The starting design was a 115-residue nanobody (VHH) that could not be placed with confidence on its target, a thiamine pyrophosphate enzyme N-terminal TPP-binding domain-containing protein from Burkholderiales. Nothing here was measured experimentally; the structures and the effects on binding are all computational predictions.

Target sequence: MPASVPASAIVERLDAGGFHKIVTVPDFVQLSVHELLDRTPRFQVIRCSDENQAIHVAGGLHIGGHKVAVLIQNQGLLNCLNSLRAIGLDAGLPMLLMIGQFGREFANVGQDPSQSRRRVVNLVEPVLDVMGIGHWRLDTPQELPNIDLAIESCAARSGPAAVLIGHYTAWN

Starting nanobody: EVQLVESGGGLVQTGDSLRLSCAASGSISSNDEMAWFRQAPGKQRELVARVIGPDNTDYADFAKVRFTISRDTAKQTVYLQMSSLRPEDTAVYYCAVNKRGLIYWGQGTQVTVSS

Predicted starting complex, target first:
């Protein structure tokens, strides 16, 4: 199993990119990221009870002139597809999706998630492909630059881009 | 709203066994992920083991041989059986549950392993 991605490295890239508005339905995979964001005053973290709510709040924050990151899990992505279609795609509103691969078996980490035995894991990339949403894996620290690619995609395409957090993030 | 209460920690000697328990109040479904984390003095918190449903368990490398996570669904309790304990296992052990993106923590239970 590859080494866990440090939460500090993720937060540093969000900070450098200007993503100080965080909208979230908290997930277990990114737990150390959530805890670090809560301790870092320049981030405003908005907790939602539903991922559809999170997508709409993110859209409003973008209209208000903010760069926004949305932190959810794979189940939450599946829950909010229609909102993501309407707000992210049809309205053309950039948002950076940080999606935790909840329930992924450790033996699959570092391999193709389409080979996971868990449907909540193996559907994520095909669904994003069908929606035309660019996505990048983040299973290892070596893949940290993929966050930068996703950020660039949000701006270039004026729409959502997804980073898929492959397993539990580390506490710094 | 779920509340978690850990128990079973204490002071033991190298080579001993301990069983940690974490009892949940409130409704926990079979799809909820339950886990044990630990934090040693001066160290970062780290995953020990996780369980989803009755059959899906995974362990950190240091825990694979010596520790076993198990779950009693009827009692809404998760256990961590620790054997062959070493001084480096000294830490506060935390129970956690991820209920559809809502994360609940227990208060932690201290495990101290003397040489």
């Amino acid at each position: 199993m590859p080494a866990s991605v440090p939460a500090s490295a993720i937060v540093e890239r969000l900070d450098a990119g200007g993503f100080h508005k965080i909208v979230t339905v908290p997930d277990f995979v990114q737990l150390s990221v959530h805890e670090l964001l809560d301790r870092t005053p320049r981030f405003q973290v908005i907790r939602c009870s539903d991922e559809n709510q999170a997508i709409h709040v993110a859209g409003g924050l973008h209209i208000g002139g903010h760069k926004v990151a949305v932190l959810i899990q794979n189940q939450g992505l599946l829950n909010c597809l229609n909102s993501l279609r309407a707000i992210g795609l049809d309205a053309g509103l950039p948002m950076l999706l940080m999606i935790g691969q909840f329930g992924r078996e450790f033996a699959n980490v570092g391999q193709d998630p389409s080979q996971s035995r868990r449907r909540v894991v193996n559907l994520v990339e095909p669904v994003l492909d069908v929606m035309g949403i660019g996505h990048w894996r983040l299973d290892t620290p070596q893949e940290l630059p993929n966050i930068d690619l996703a950020i660039e995609s949000c701006a270039a395409r004026s729409g959502p881009a997804a980073v898929l957090i492959g397993h539990y993030t580390a506490w710094n | 709203e779920v509340q978690l209460v850990e128990s079973g920690g204490g002071l033991v000697q190298t080579g001993d066994s301990l069983r940690l328990s974490c009892a949940a109040s409130g409704s926990i479904s079979s799809n909820d992920e339950m886990a044990w984390f630990r934090q040693a003095p001066g160290k970062q918190r780290e995953l020990v083991a996780r369980v989803i449903g009755p059959d899906n368990t995974d362990y950190a490398d240091f825990a694979k041989v010596r520790f076993t996570i198990s779950r009693d669904t009827a009692k809404q309790t998760v256990y961590l059986q620790m054997s062959s304990l070493r001084p480096e296992d000294t830490a506060v052990y935390y129970c956690a549950v991820n209920k559809r993106g809502l994360i609940y923590w227990g208060q932690g239970t201290q495990v101290t392993v003397s040489s």

Residues are numbered sequentially along each chain, without an antibody numbering scheme. Each step made one edit to the parent sequence, meaning the best binder up to that point.

## Step 1: Gly101Asp

The first edit put an acidic side chain on CDR3 residue Gly101, which had no assignable contacts in the unsettled starting complex. The variant underperformed the parent sequence in silico. Its placement was also uncertain, so there was no structural explanation to offer.

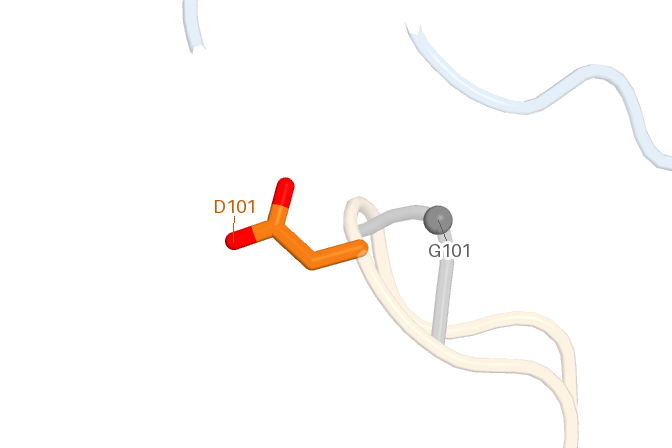
Gly101Asp, with the old binder laid onto the new pose and no target residue near enough to draw; close-ups show old side chains in gray, new ones in orange and target residues in blue. Each close-up shows one of several predicted models, with close polar atoms joined by dashes; only those that persist from model to model count as bonds in the text.

## Step 2: Asn56Phe

Asn56 in CDR2, likewise without known partners, became phenylalanine. This design was superior by the score and became the parent sequence. The nanobody now took up a defined pose, with Phe56 lying against target Gly103, Glu105 and Arg118. A broad ring can cover exposed backbone and the aliphatic stems of charged side chains, which probably helped anchor CDR2.

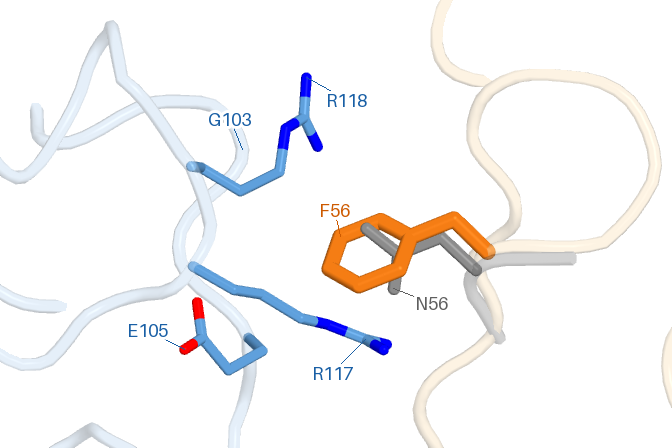
Asn56Phe beside target Gly103, Glu105, Arg117 and Arg118.

## Step 3: Arg50Lys

Lysine replaced CDR2 residue Arg50, which hydrogen-bonded to the backbone of target Arg104 and rested against target Phe106. The variant was expected to be a weaker binder, and its pose was no longer reliable. Positive charge alone was apparently insufficient, perhaps because lysine lacks arginine's flat hydrogen-bonding end group.

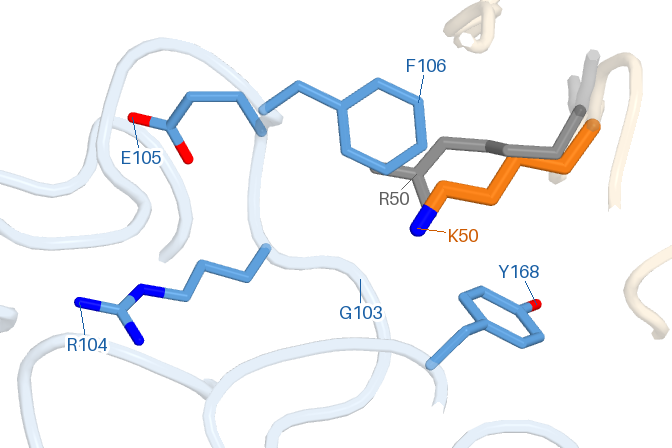
Arg50Lys with target Gly103 through Phe106 and Tyr168.

## Step 4: Ile52Ser

Ile52 in CDR2, which leaned on target Phe102, was changed to serine. The result was inferior by the score and could not be docked convincingly. Serine may have been too small to support this part of the loop.

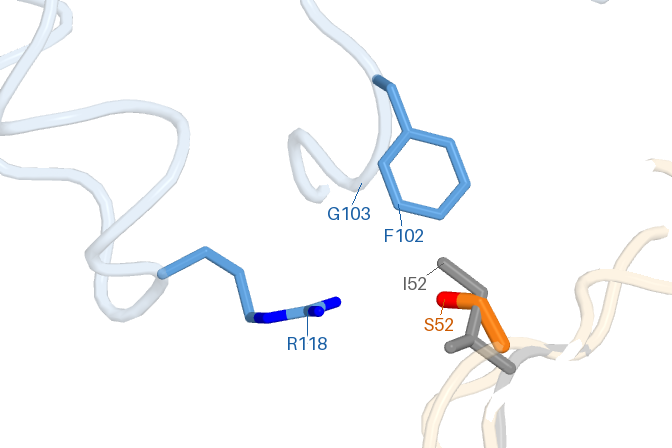
Ile52Ser, laid onto the earlier pose, near target Phe102, Gly103 and Arg118.

## Step 5: Glu33Leu

Glu33 in CDR1 lay against target Phe28 and Phe102 and formed a hydrogen bond with target Tyr168. With leucine in its place, the design underperformed badly in silico and lost its defined pose. Although leucine can pack against aromatic rings, its side chain cannot accept a hydrogen bond from tyrosine, a likely source of the loss.

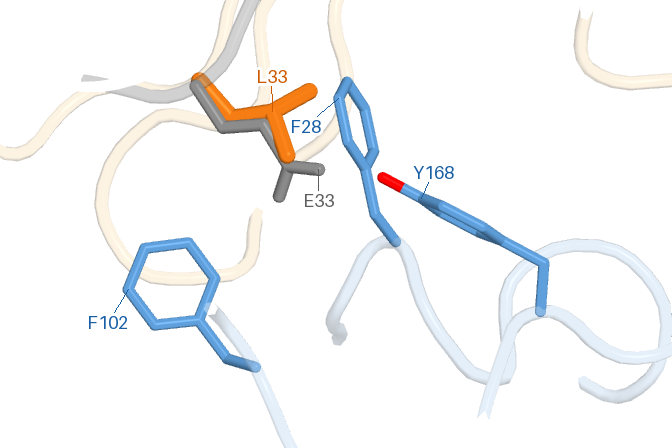
Glu33Leu, laid onto the earlier pose, with target Phe28, Phe102 and Tyr168.

## Step 6: Ala35Ile

Ala35 in CDR1, which only grazed target Phe28, was enlarged to isoleucine. By the score, this was inferior to the parent sequence, and no dependable pose emerged. A light contact need not mean spare room, and the branched side chain may have crowded the target's ring.

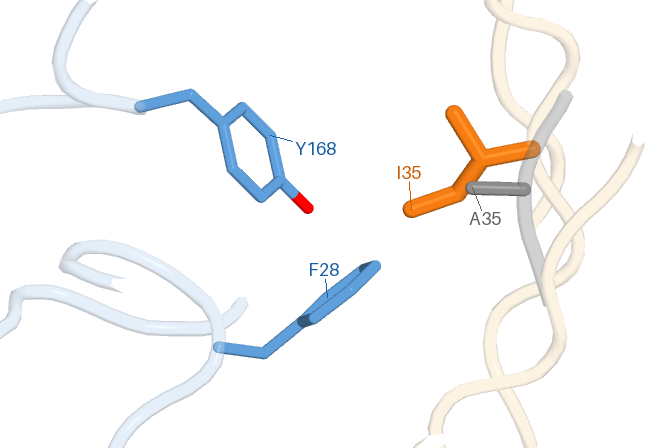
Ala35Ile next to target Phe28 and Tyr168.

## Step 7: Glu33Trp

Tryptophan was tried at Glu33, the binder's link to target Phe28, Phe102 and Tyr168. This variant was expected to be a much weaker binder. Its contacts could not be established, but the indole was plausibly too bulky and a poor substitute for the carboxylate.

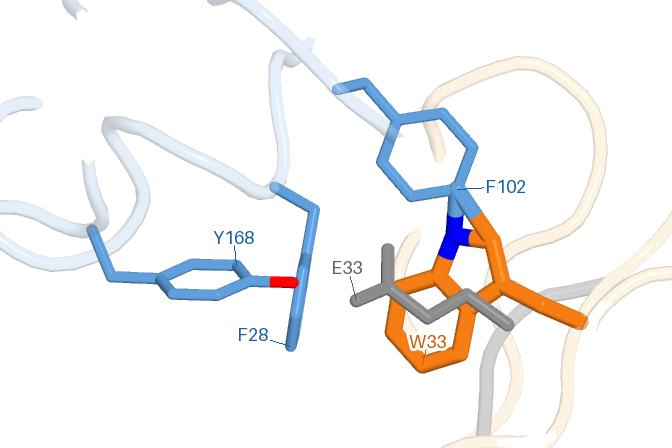
Glu33Trp among target Phe28, Phe102 and Tyr168.

## Step 8: Phe56Asp

The binder's Phe56, resting on target Gly103, Glu105 and Arg118, became aspartate. The design was far inferior by the score, and its placement became uncertain again. Aspartate resembles the original asparagine in size and polarity, suggesting that the ring's surface was what mattered. Repulsion from target Glu105 may have added to the cost.

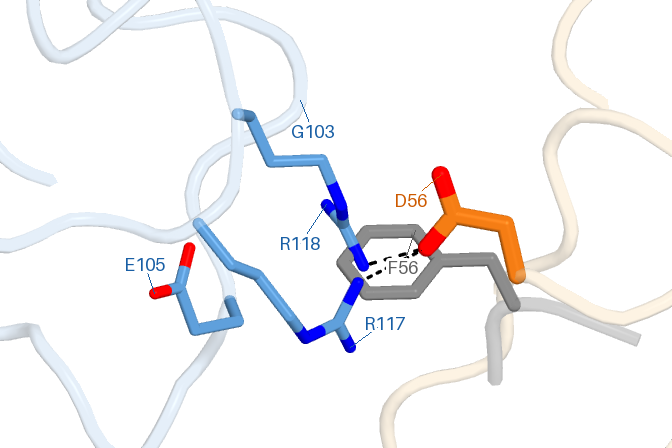
Phe56Asp beside target Gly103, Glu105, Arg117 and Arg118.

## Step 9: Ile52Leu

Ile52, the binder residue against target Phe102, was exchanged for its isomer leucine. The variant underperformed in silico and had no trustworthy pose. Since size and hydrophobicity hardly changed, shape was the likelier cause: leucine, like serine, lacks a branch at the beta carbon.

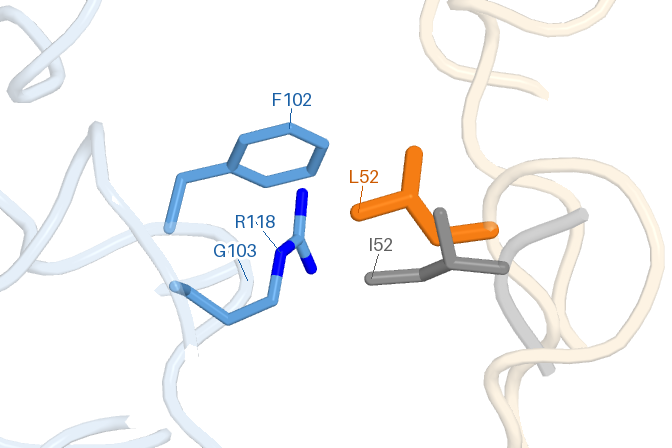
Ile52Leu near target Phe102, Gly103 and Arg118.

## Step 10: Asp58Tyr

Asp58 in CDR2 touched target Glu105 and Phe106 and hydrogen-bonded to the latter's backbone. Substituting tyrosine gave what was expected to be a far weaker binder, with no settled position on the target. A short carboxylate suits a backbone amide, and the much longer tyrosine probably could not reproduce that geometry.

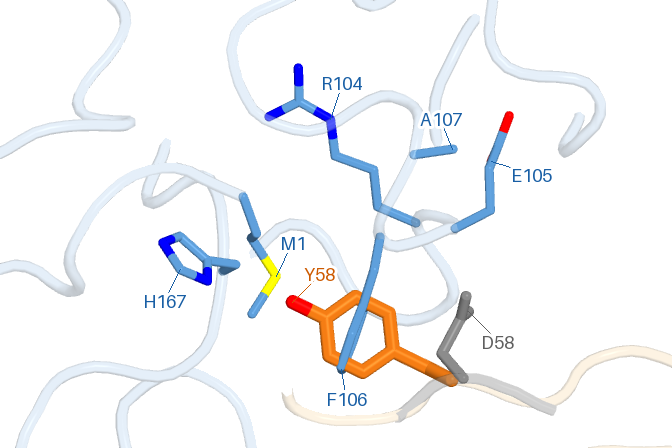
Asp58Tyr, laid onto the earlier pose, with target residues including Arg104, Glu105 and Phe106.

## Step 11: Arg50Asn

The binder's Arg50, which reached target Phe106 and the backbone of target Arg104, was shortened to asparagine. In silico, the variant underperformed by a wide margin. No clear pose remained to inspect, but the small amide may have fallen short of any useful partner.

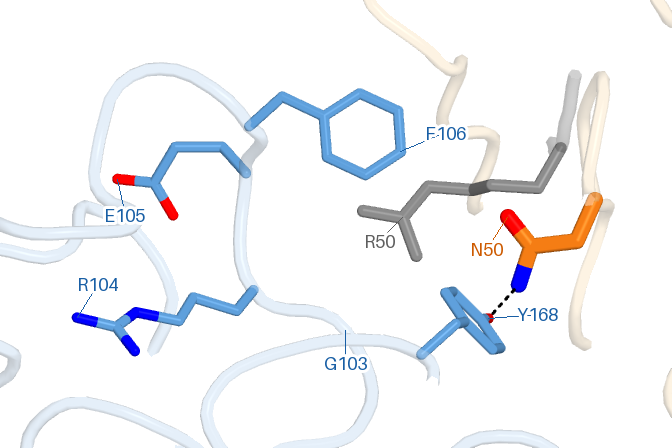
Arg50Asn with target Gly103 through Phe106 and Tyr168.

## Step 12: Glu33Arg

Arginine reversed the charge of binder Glu33, beside target Phe28, Phe102 and Tyr168. This design was greatly inferior by the score and could not be positioned reliably. With aliphatic, aromatic and basic replacements all faring poorly, the site appeared to favor both glutamate's size and its ability to accept a hydrogen bond.

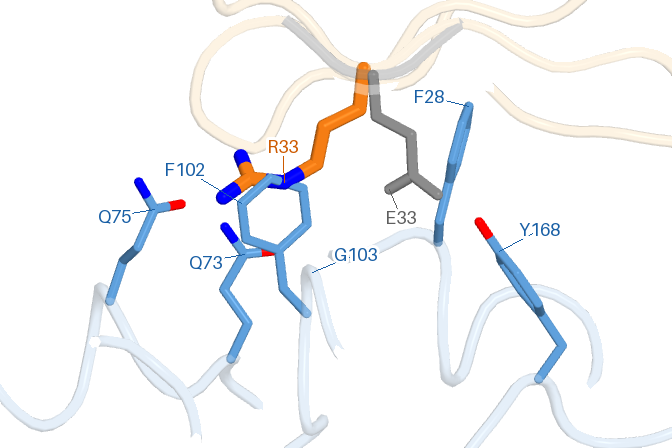
Glu33Arg, laid onto the earlier pose, with target residues including Phe28, Phe102 and Tyr168.

## Step 13: Arg50His

Histidine took the place of binder Arg50, the partner of target Arg104 and Phe106. The two designs were about level by the score, and the parent sequence kept arginine. His50 engaged target Tyr168 instead, through both packing and a hydrogen bond. The new contacts seemingly compensated for the old, suggesting that a flat polar group with enough reach could serve here.

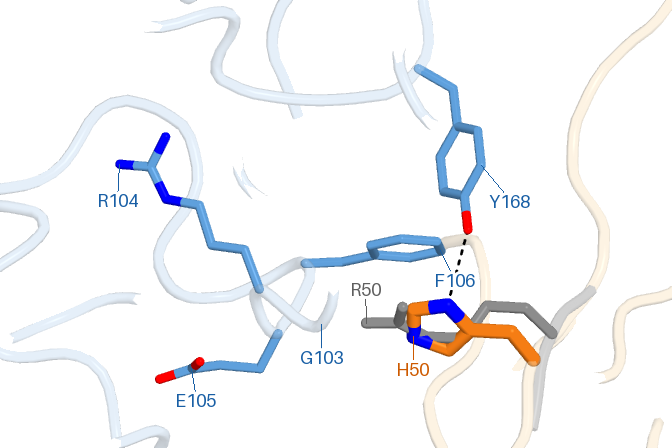
Arg50His with target Gly103 through Phe106 and Tyr168.

## Step 14: Ala96Thr

Ala96, at the base of CDR3 and directly against target Phe28, became threonine. The variant underperformed heavily in silico, and its pose was unresolved. As at binder position 35, added bulk probably intruded on the space that the target's ring occupied.

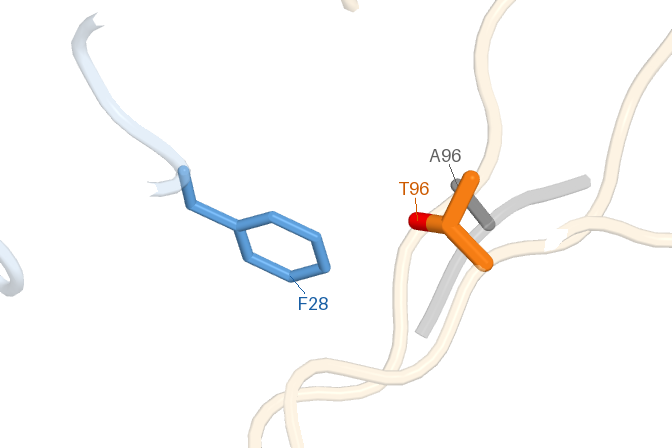
Ala96Thr next to target Phe28.

## Step 15: Asn98Gly

Asn98 in CDR3, another neighbor of target Phe28, was reduced to glycine. The design was expected to be a stronger binder, and the edit was carried forward. Gly98 only brushed that ring, while the binder's framework residue Phe37 gained a contact with target Leu31. Removing the side chain, or freeing the backbone, may have let the nanobody seat itself better.

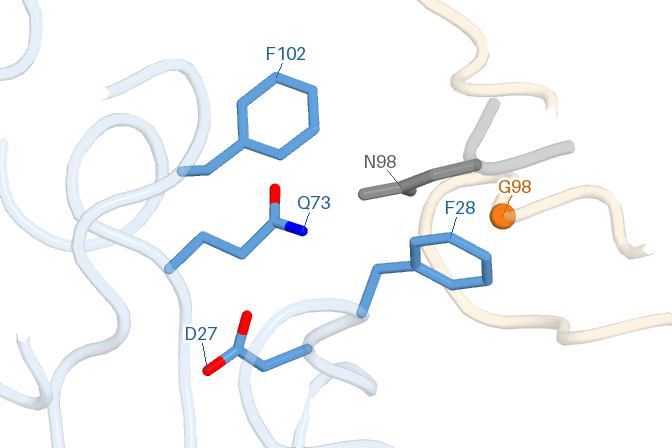
Asn98Gly with target Asp27, Phe28, Gln73 and Phe102.

## Step 16: Thr57Ala

Thr57 in CDR2, which had no persistent contact with the target, was trimmed to alanine. Performance in silico was essentially unchanged, so threonine stayed. Ala57 made no lasting contact either, consistent with a side chain pointing away from the interface.

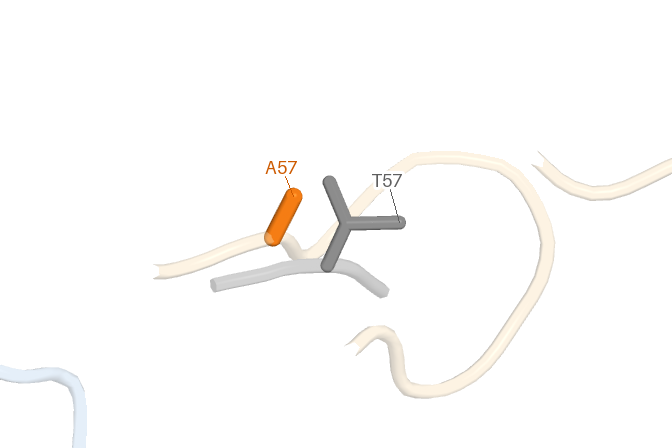
Thr57Ala, with no target residue near enough to draw.

## Step 17: Ile52Thr

Threonine replaced binder Ile52, which still sat against target Phe102. This variant outperformed the parent sequence in silico and succeeded it. Thr52 made only a glancing contact with target Arg118, while binder Arg100 gained packing against target Asn79. These contacts did not fully explain the gain. Threonine keeps the beta branch that serine and leucine lack, so loop shape may have mattered more than hydrophobic contact, although those two were tested before Gly98 was present.

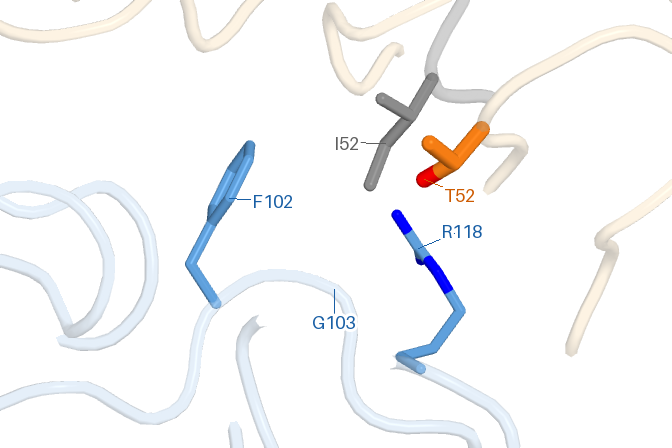
Ile52Thr near target Phe102, Gly103 and Arg118.

## Step 18: Arg100His

Arg100 in CDR3 formed a salt bridge with target Glu51 and lay along target Gln75 and Asn79. Changing it to histidine gave a design that was superior by the score, and the edit was kept. His100 hydrogen-bonded to Glu51 and packed against all of those same target residues. The compact ring probably fitted this polar patch more snugly than flexible arginine, outweighing the lost salt bridge.

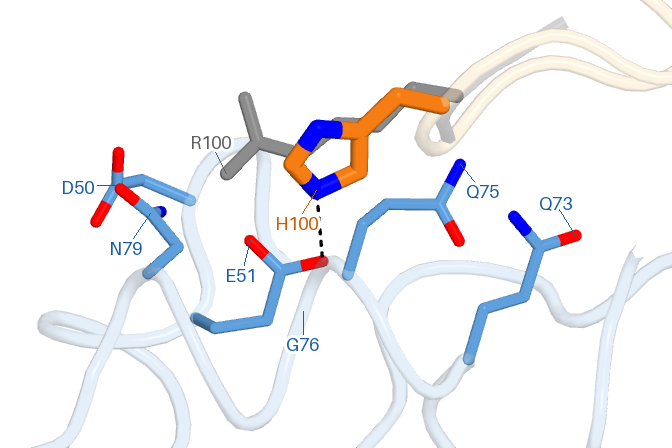
Arg100His with target residues including Glu51, Gln75 and Asn79.

## The final design and what the target wants

The best design carried Ile52Thr/Asn56Phe/Asn98Gly/Arg100His. It was expected to be a far stronger binder than the starting nanobody, and its interface was predicted with confidence.

Final nanobody: EVQLVESGGGLVQTGDSLRLSCAASGSISSNDEMAWFRQAPGKQRELVARVTGPDFTDYADFAKVRFTISRDTAKQTVYLQMSSLRPEDTAVYYCAVGKHGLIYWGQGTQVTVSS

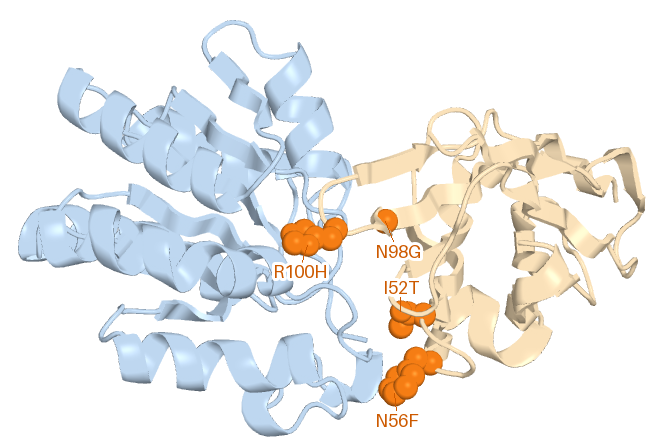
The whole final complex, with the target in pale blue, the binder in pale orange and side chains that differ from the start as orange spheres.

Much of the modelled interface lay on the target's aromatic residues. Binder Glu33, Ala35, Ala96 and Ile103 surrounded target Phe28. The framework residues Phe37, Gln44, Arg45, Leu47 and Trp105, none of them tested by an edit, together covered target Leu31, Phe106, Tyr168, Trp171 and Asn172. In CDR2, Arg50 now bonded to the backbone of target Gly103, despite the nearby like charge of target Arg118, and Phe56 lay against target Arg117 and Arg118.

The predictions favored a binder that left room for target Phe28, with alanine at 35 and 96 and glycine at 98. They also favored glutamate at 33 to bond with target Tyr168, aspartate at 58 for the backbone of target Phe106, an aromatic ring at 56, and histidine at 100 facing target Glu51. Binder position 50 accepted arginine or histidine, while 52 did best with small, beta-branched threonine. The changes to avoid in the binder, by the same predictions, were replacing the carboxylates at 33 and 58, adding bulk at 35 or 96, and using lysine or asparagine at 50, serine or leucine at 52, or a small polar residue at 56.